Researcher: The target is a bacterial DUF1905 domain-containing protein, with this sequence: MRFEFTAPLWEWSARAEWFFVTVPDEASADIREIPRPPRGFGSVRVSVRVGGSSWTTSIFPDSTVGCYVLPIKKAVRVAEGLAEGGEVAVSLTVLDL

The starting binder is a nanobody: QLQLVETGGGLVKPGGSLRLSCVVSGFTFDFFLSAWVRQAPGKELEWVSDIFLITSGIYYADSVKGRFTISTDNAKNTLYLQMSSLKPEDTAVYYCARMSLDDEDDGEYWGQGTQVTVSS

The predicted pose of the binder on its target:
Amino acid sequence: MRFEFTAPLWEWSARAEWFFVTVPDEASADIREIPRPPRGFGSVRVSVRVGGSSWTTSIFPDSTVGCYVLPIKKAVRVAEGLAEGGEVAVSLTVLDL
Amino acid sequence: QLQLVETGGGLVKPGGSLRLSCVVSGFTFDFFLSAWVRQAPGKELEWVSDIFLITSGIYYADSVKGRFTISTDNAKNTLYLQMSSLKPEDTAVYYCARMSLDDEDDGEYWGQGTQVTVSS
Repeated sequence: MRFEFTAPLWEWSARAEWFFVTVPDEASADIREIPRPPRGFGSVRVSVRVGGSSWTTSIFPDSTVGCYVLPIKKAVRVAEGLAEGGEVAVSLTVLDL
Repeated sequence: QLQLVETGGGLVKPGGSLRLSCVVSGFTFDFFLSAWVRQAPGKELEWVSDIFLITSGIYYADSVKGRFTISTDNAKNTLYLQMSSLKPEDTAVYYCARMSLDDEDDGEYWGQGTQVTVSS
């Protein structure tokens, strides 16, 4: 299962240098509906590509809005020249199905 | 060796109250998502409540709204669940789950669980 979207990069106001993108509503809904073994916390393992960077991580549910958030590591932000408020084109593949 | 440890469970009569605590053992992390998850005998896990610290958003399952309150202390190292007006259907093992992030990896941490039994 592969998802492509563009979303703005944002920094968590309470902790400097923690950056995320929000997985859009439609992609988040589709990811939530993928049949998979029950997992206790609801995080989803994913493979991510942004520009020339690829890595594996988890996306985490924000239950208040029904969307997942994707952490963007410093090494990726530096390598891809990402800045807060900038649009990030994301290719995301769900793992461990 | 970071561990989450739940305390405050026990046996209580219907209508009673309990306060669950989740403390960090080892060195401290900052967490961006914290949750209470329960499993009743023979049932699947149920997401009871969470706090998404980034937005200060709080979620409660419909089955506990108005009766349970999730909170953290000022240091964000202790997570609480205040449970009031307890019912037999609240009988379960309650787990603390918390998420942290650093520059090298993300982290999902779970406690061992604490038993809550609501019975006459």

Which site are we looking at?

Modeller: It spans target strands carrying W10, F20, T57, S58, F60, P61, D62, V69 and P71, and loops carrying W12, R15, W18, G40, F41, S63 and T64. Numbering is sequential along each chain, with no antibody scheme. All structures and binding effects here are computed, and only experiments could confirm them.

Researcher: The first variant combines D30N in CDR1 with L101Y in CDR3. Is predicted binding diminished?

Modeller: The starting design, our parent, has no reliable pose, so the old residues' contacts are unknown. Predicted binding is undiminished, but no better. The variant also lacks a pose, and the parent stays.

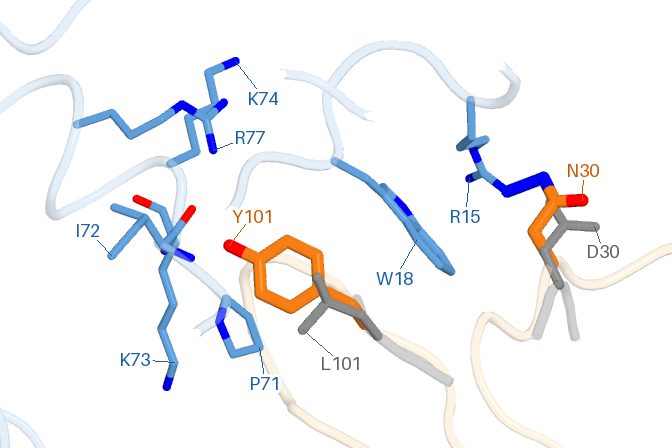
D30N and L101Y near target R15, W18 and P71, with old side chains gray, new ones orange and target residues blue. Throughout, dashed lines are the polar contacts of just the one model drawn; the text goes by what most predictions agree on, which may be fewer bonds.

Researcher: How would you classify F32L in CDR1 with I54L in CDR2: enhancing, neutral or detrimental?

Modeller: Neutral, by prediction. The nanobody's placement remains uncertain, and neither mutation is kept.

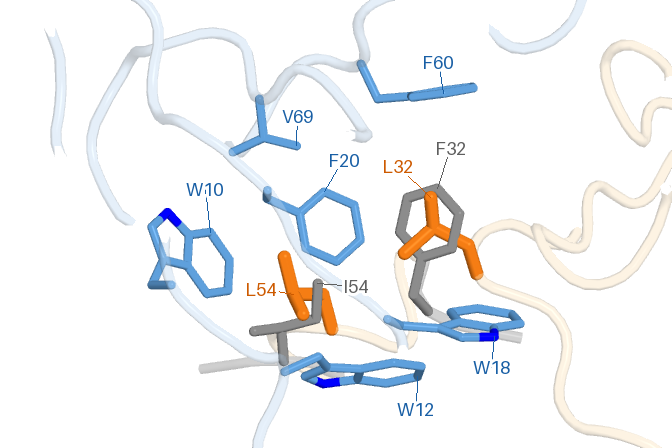
F32L and I54L with target W10, W12, W18 and F20.

Researcher: Is G57K in CDR2 with D103N in CDR3 a downgrade from the parent?

Modeller: No, the prediction is essentially a lateral move. The charge becomes more positive, but no clear pose emerges.

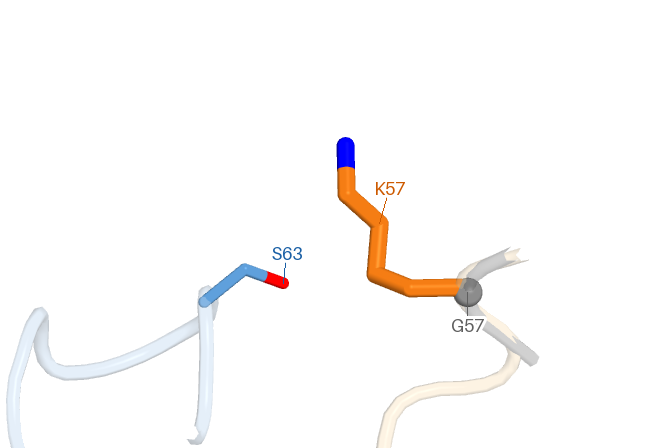
G57K near target S63, with the old binder overlaid on the new pose.

Researcher: Briefly, how does D30L in CDR1 with E108V in CDR3 change binding?

Modeller: It leaves predicted binding about as is. Trading two acids for hydrophobic residues does not settle the pose.

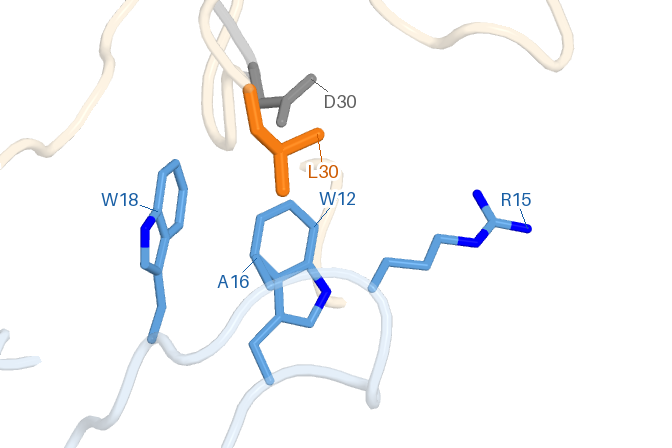
D30L with target W12, R15 and W18.

Researcher: Does L53V in CDR2 with E108Q in CDR3 diminish binding?

Modeller: No, computed binding is much the same, and the interface is still undefined.

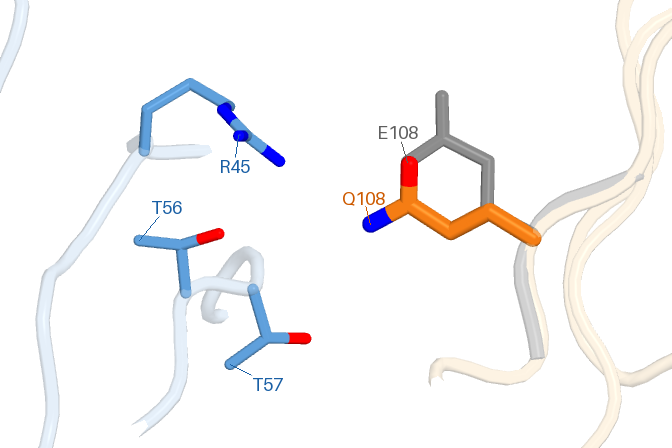
E108Q near target R45, T56 and T57, with the old binder overlaid on the new pose.

Researcher: Classify the effect of L53E in CDR2 with A97I in CDR3.

Modeller: Neutral in the model, with no dependable contacts to interpret.

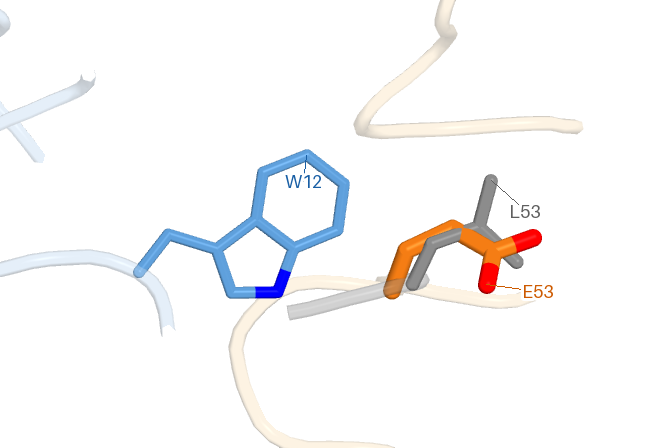
L53E beside target W12.

Researcher: Should F52Y in CDR2 with D106H in CDR3 count as a downgrade?

Modeller: No, it is predicted to be a sideways step. The pose is unresolved, and the starting design remains the parent.

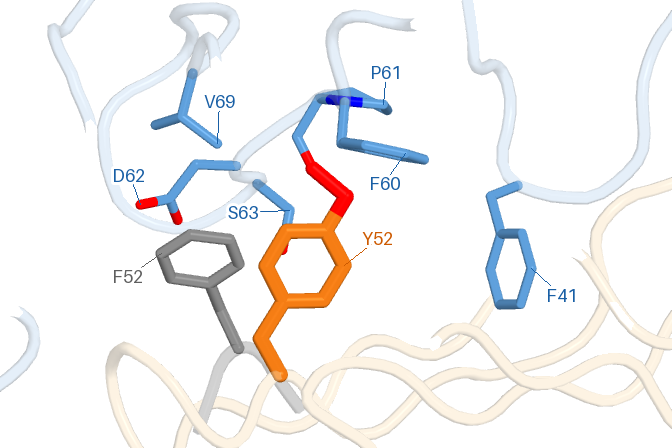
F52Y with target F60, P61, D62 and V69.

Researcher: What does F31K alone, in CDR1, do to binding?

Modeller: It erodes predicted binding and is dropped. Replacing an aromatic ring with a charge might disturb the loop, but there is no trustworthy pose to explain the loss.

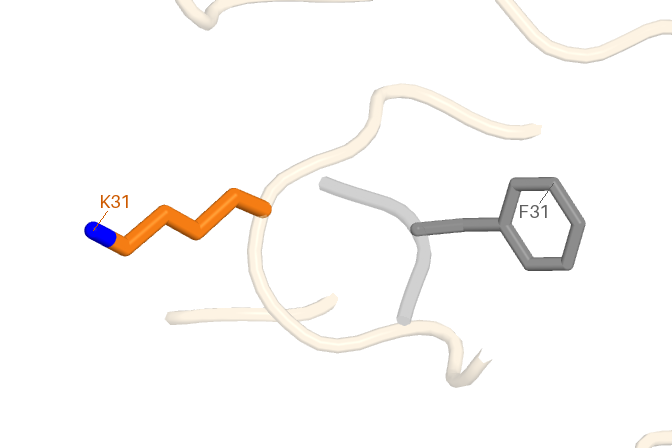
F31K, with the old binder overlaid on the new pose and no target residue near enough to draw.

Researcher: Is binding diminished with M99L and L101Y, both in CDR3?

Modeller: No, it is expected to stay about level. Placement is again uncertain, and the parent is unchanged.

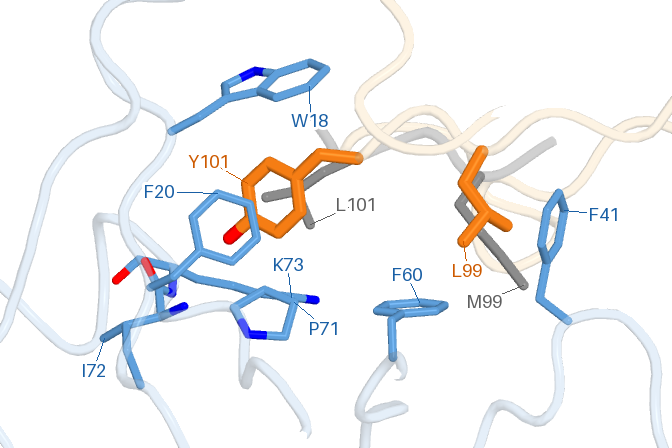
M99L and L101Y with target W18, F41, F60 and P71.

Researcher: Is I54Y in CDR2 with D106E in CDR3 enhancing, neutral or detrimental?

Modeller: Neutral, as computed. No convincing interface appears, so the pair is set aside.

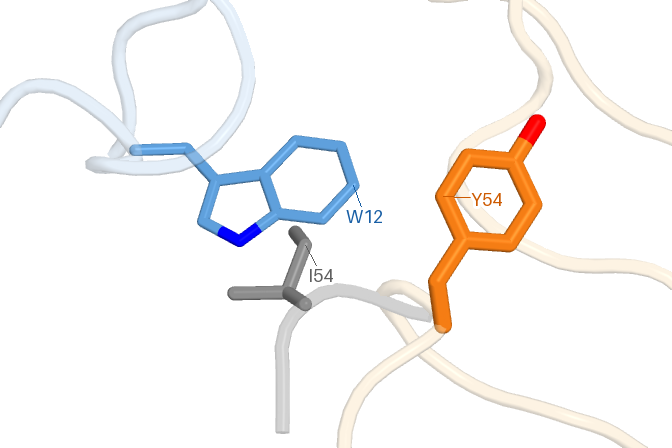
I54Y near target W12, with the old binder overlaid on the new pose.

Researcher: Would pairing M99L with D106E in CDR3 be a downgrade?

Modeller: Neither old residue has contacts we can assign. The pair is a predicted upgrade and becomes the parent. There is now a credible pose: binder L99 rests against target F41 and F60, while binder E106 hydrogen-bonds to target T57 and touches F60.

Leucine plausibly suits that aromatic patch, and glutamate reaches farther than aspartate. Each mutation appeared earlier in a neutral pair, so they may need each other, or their tyrosine partners may have masked a benefit. Neither can take sole credit.

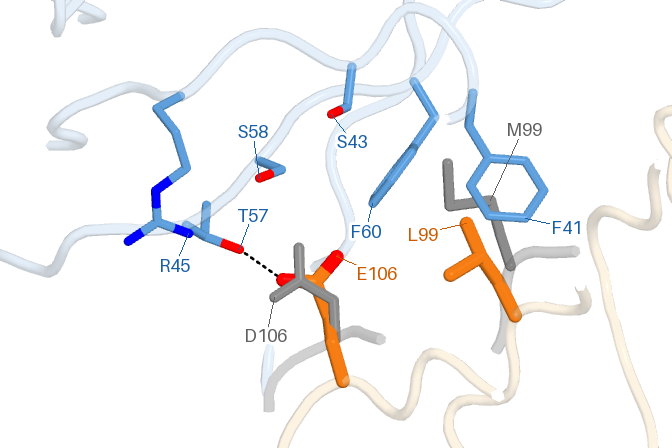
M99L and D106E with target F41, T57, S58 and F60.

Researcher: In CDR2, F52 lies against target D62 and V69, and G57 just grazes target T64. How does F52R with G57Q change binding?

Modeller: It erodes predicted binding severely, so the parent stays. The nanobody can no longer be placed reliably. Arginine may be a poor substitute for the ring's packing, even with an aspartate nearby, or the loop may need glycine's flexibility. This variant cannot separate the two.

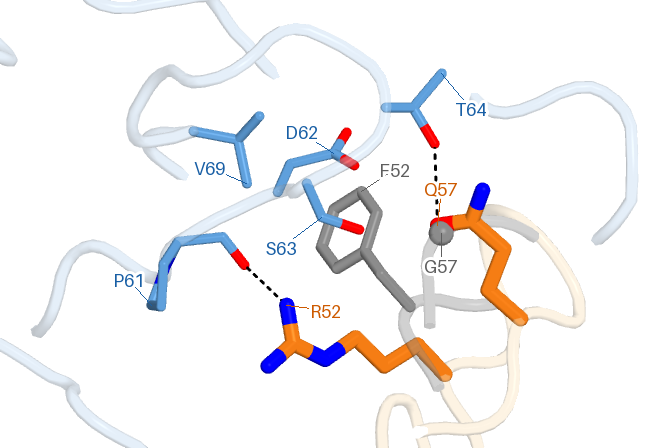
F52R and G57Q with target D62, S63, T64 and V69.

Researcher: L33 in CDR1 contacts target F41 and F60. Is binding diminished in the L33M variant?

Modeller: No, predicted binding is enhanced, and this becomes the parent. M33 keeps both phenylalanine contacts and adds target P61. Elsewhere, binder E106 gains a hydrogen bond to the backbone of target S58. The gain belongs to this single mutation, probably because the longer, flexible methionine fills the hydrophobic patch more completely.

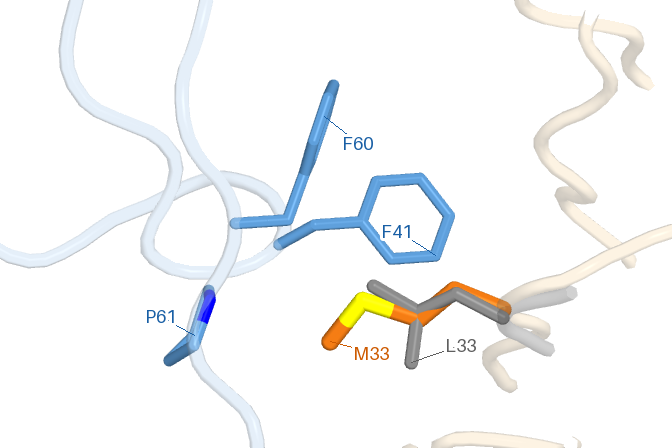
L33M with target F41, F60 and P61.

Researcher: T28 in CDR1 has no consistent target contact, while E108 in CDR3 sits against target F41. Classify T28R with E108V.

Modeller: Enhancing, by prediction, and both are carried forward. R28 also lacks a steady partner, and V108 keeps the contact with F41. The binder's framework W47 now meets F41 too, although a salt bridge from binder D105 to target K73 is lost.

Valine is probably a better neighbour for an aromatic ring than a carboxylate is, but R28 could contribute indirectly. E108V was neutral alongside D30L, so any benefit may depend on an established interface.

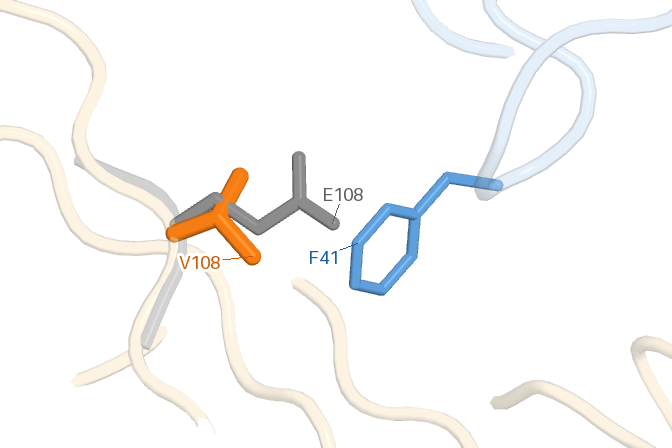
E108V beside target F41.

Researcher: F32 in CDR1 touches target W12, W18, F20 and F60. T55 in CDR2 both touches and hydrogen-bonds to target D62 and T64. Is F32L with T55S a downgrade?

Modeller: No, it is a predicted upgrade and the new parent. L32 gives up W12 but keeps its other aromatic partners. S55 retains the hydrogen bonds and lies against T64, without packing against D62. Binder E106 gains a hydrogen bond to target S58 and loses the one to T57.

The contacts alone don't explain the gain. Smaller side chains may let the loops seat more comfortably, though neither mutation is isolated.

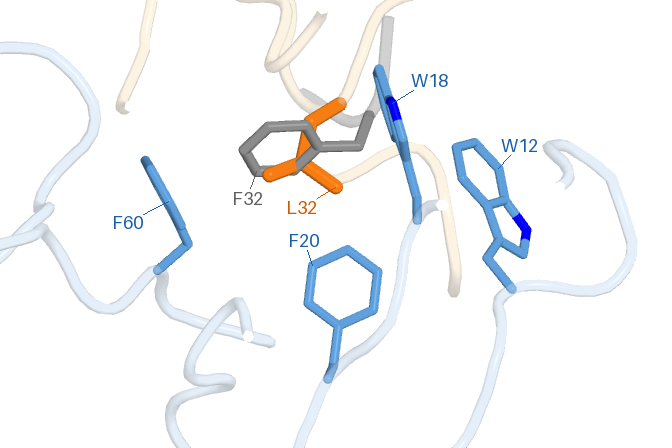
F32L with target W12, W18, F20 and F60.

Researcher: F52 in CDR2 meets target D62 and V69, and L101 in CDR3 nestles among target W18, F20, F60 and P71. What does F52L with L101Y do to binding?

Modeller: It erodes predicted binding sharply and is discarded. L52 keeps D62 but loses V69, and Y101 retains only P71. Binder S55 also loses its hydrogen bond and packing with target T64.

Tyrosine may be too bulky or polar for the aromatic cluster, and leucine at 52 may fall short of V69. Either could be responsible. The earlier neutral pairs containing L101Y had no defined interface to disrupt.

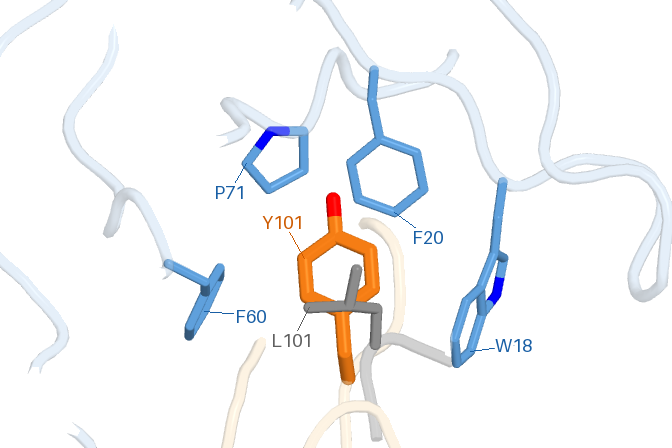
L101Y with target W18, F20, F60 and P71.

Researcher: Which design is best overall?

Modeller: The one carrying T28R, F32L, L33M, T55S, M99L, D106E and E108V. It is predicted to bind far better than the start, with a confidently modelled interface. Its sequence is: QLQLVETGGGLVKPGGSLRLSCVVSGFRFDFLMSAWVRQAPGKELEWVSDIFLISSGIYYADSVKGRFTISTDNAKNTLYLQMSSLKPEDTAVYYCARLSLDDEDEGVYWGQGTQVTVSS

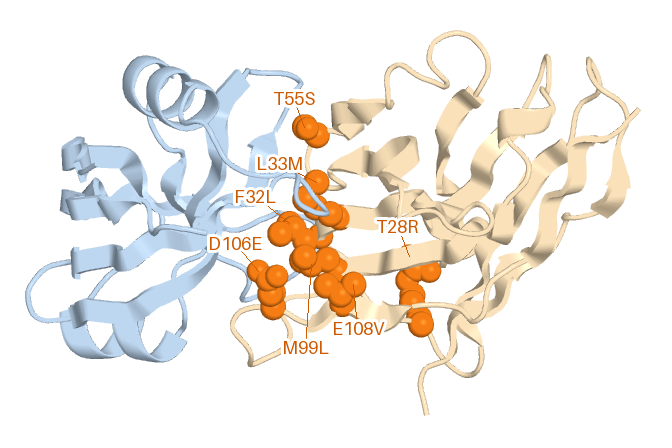
The whole final complex, with the target pale blue, the binder pale orange and side chains that differ from the start as orange spheres.

Researcher: What does this target want from a binder?

Modeller: The predictions favor aliphatic side chains on its aromatic surface. Binder L32 and L101 cover target W18, F20 and F60. Binder M33 and L99 cover target F41 and F60, with methionine preferred over leucine at 33, while binder A35, W47 and V108 also surround F41. In CDR2, F52 reaches target V69, and L53 and I54 meet target W12.

Polar partners complete the modelled interface: binder S55 offers a small hydroxyl side chain to target D62 and T64, binder E106 hydrogen-bonds to target S58, and binder D30 forms a salt bridge with target R15.

The predictions favor keeping F52, G57 and L101, and avoiding F52R with G57Q or F52L with L101Y, though that evidence comes only from pairs. They also disfavor lysine at binder position 31, at least in the starting design.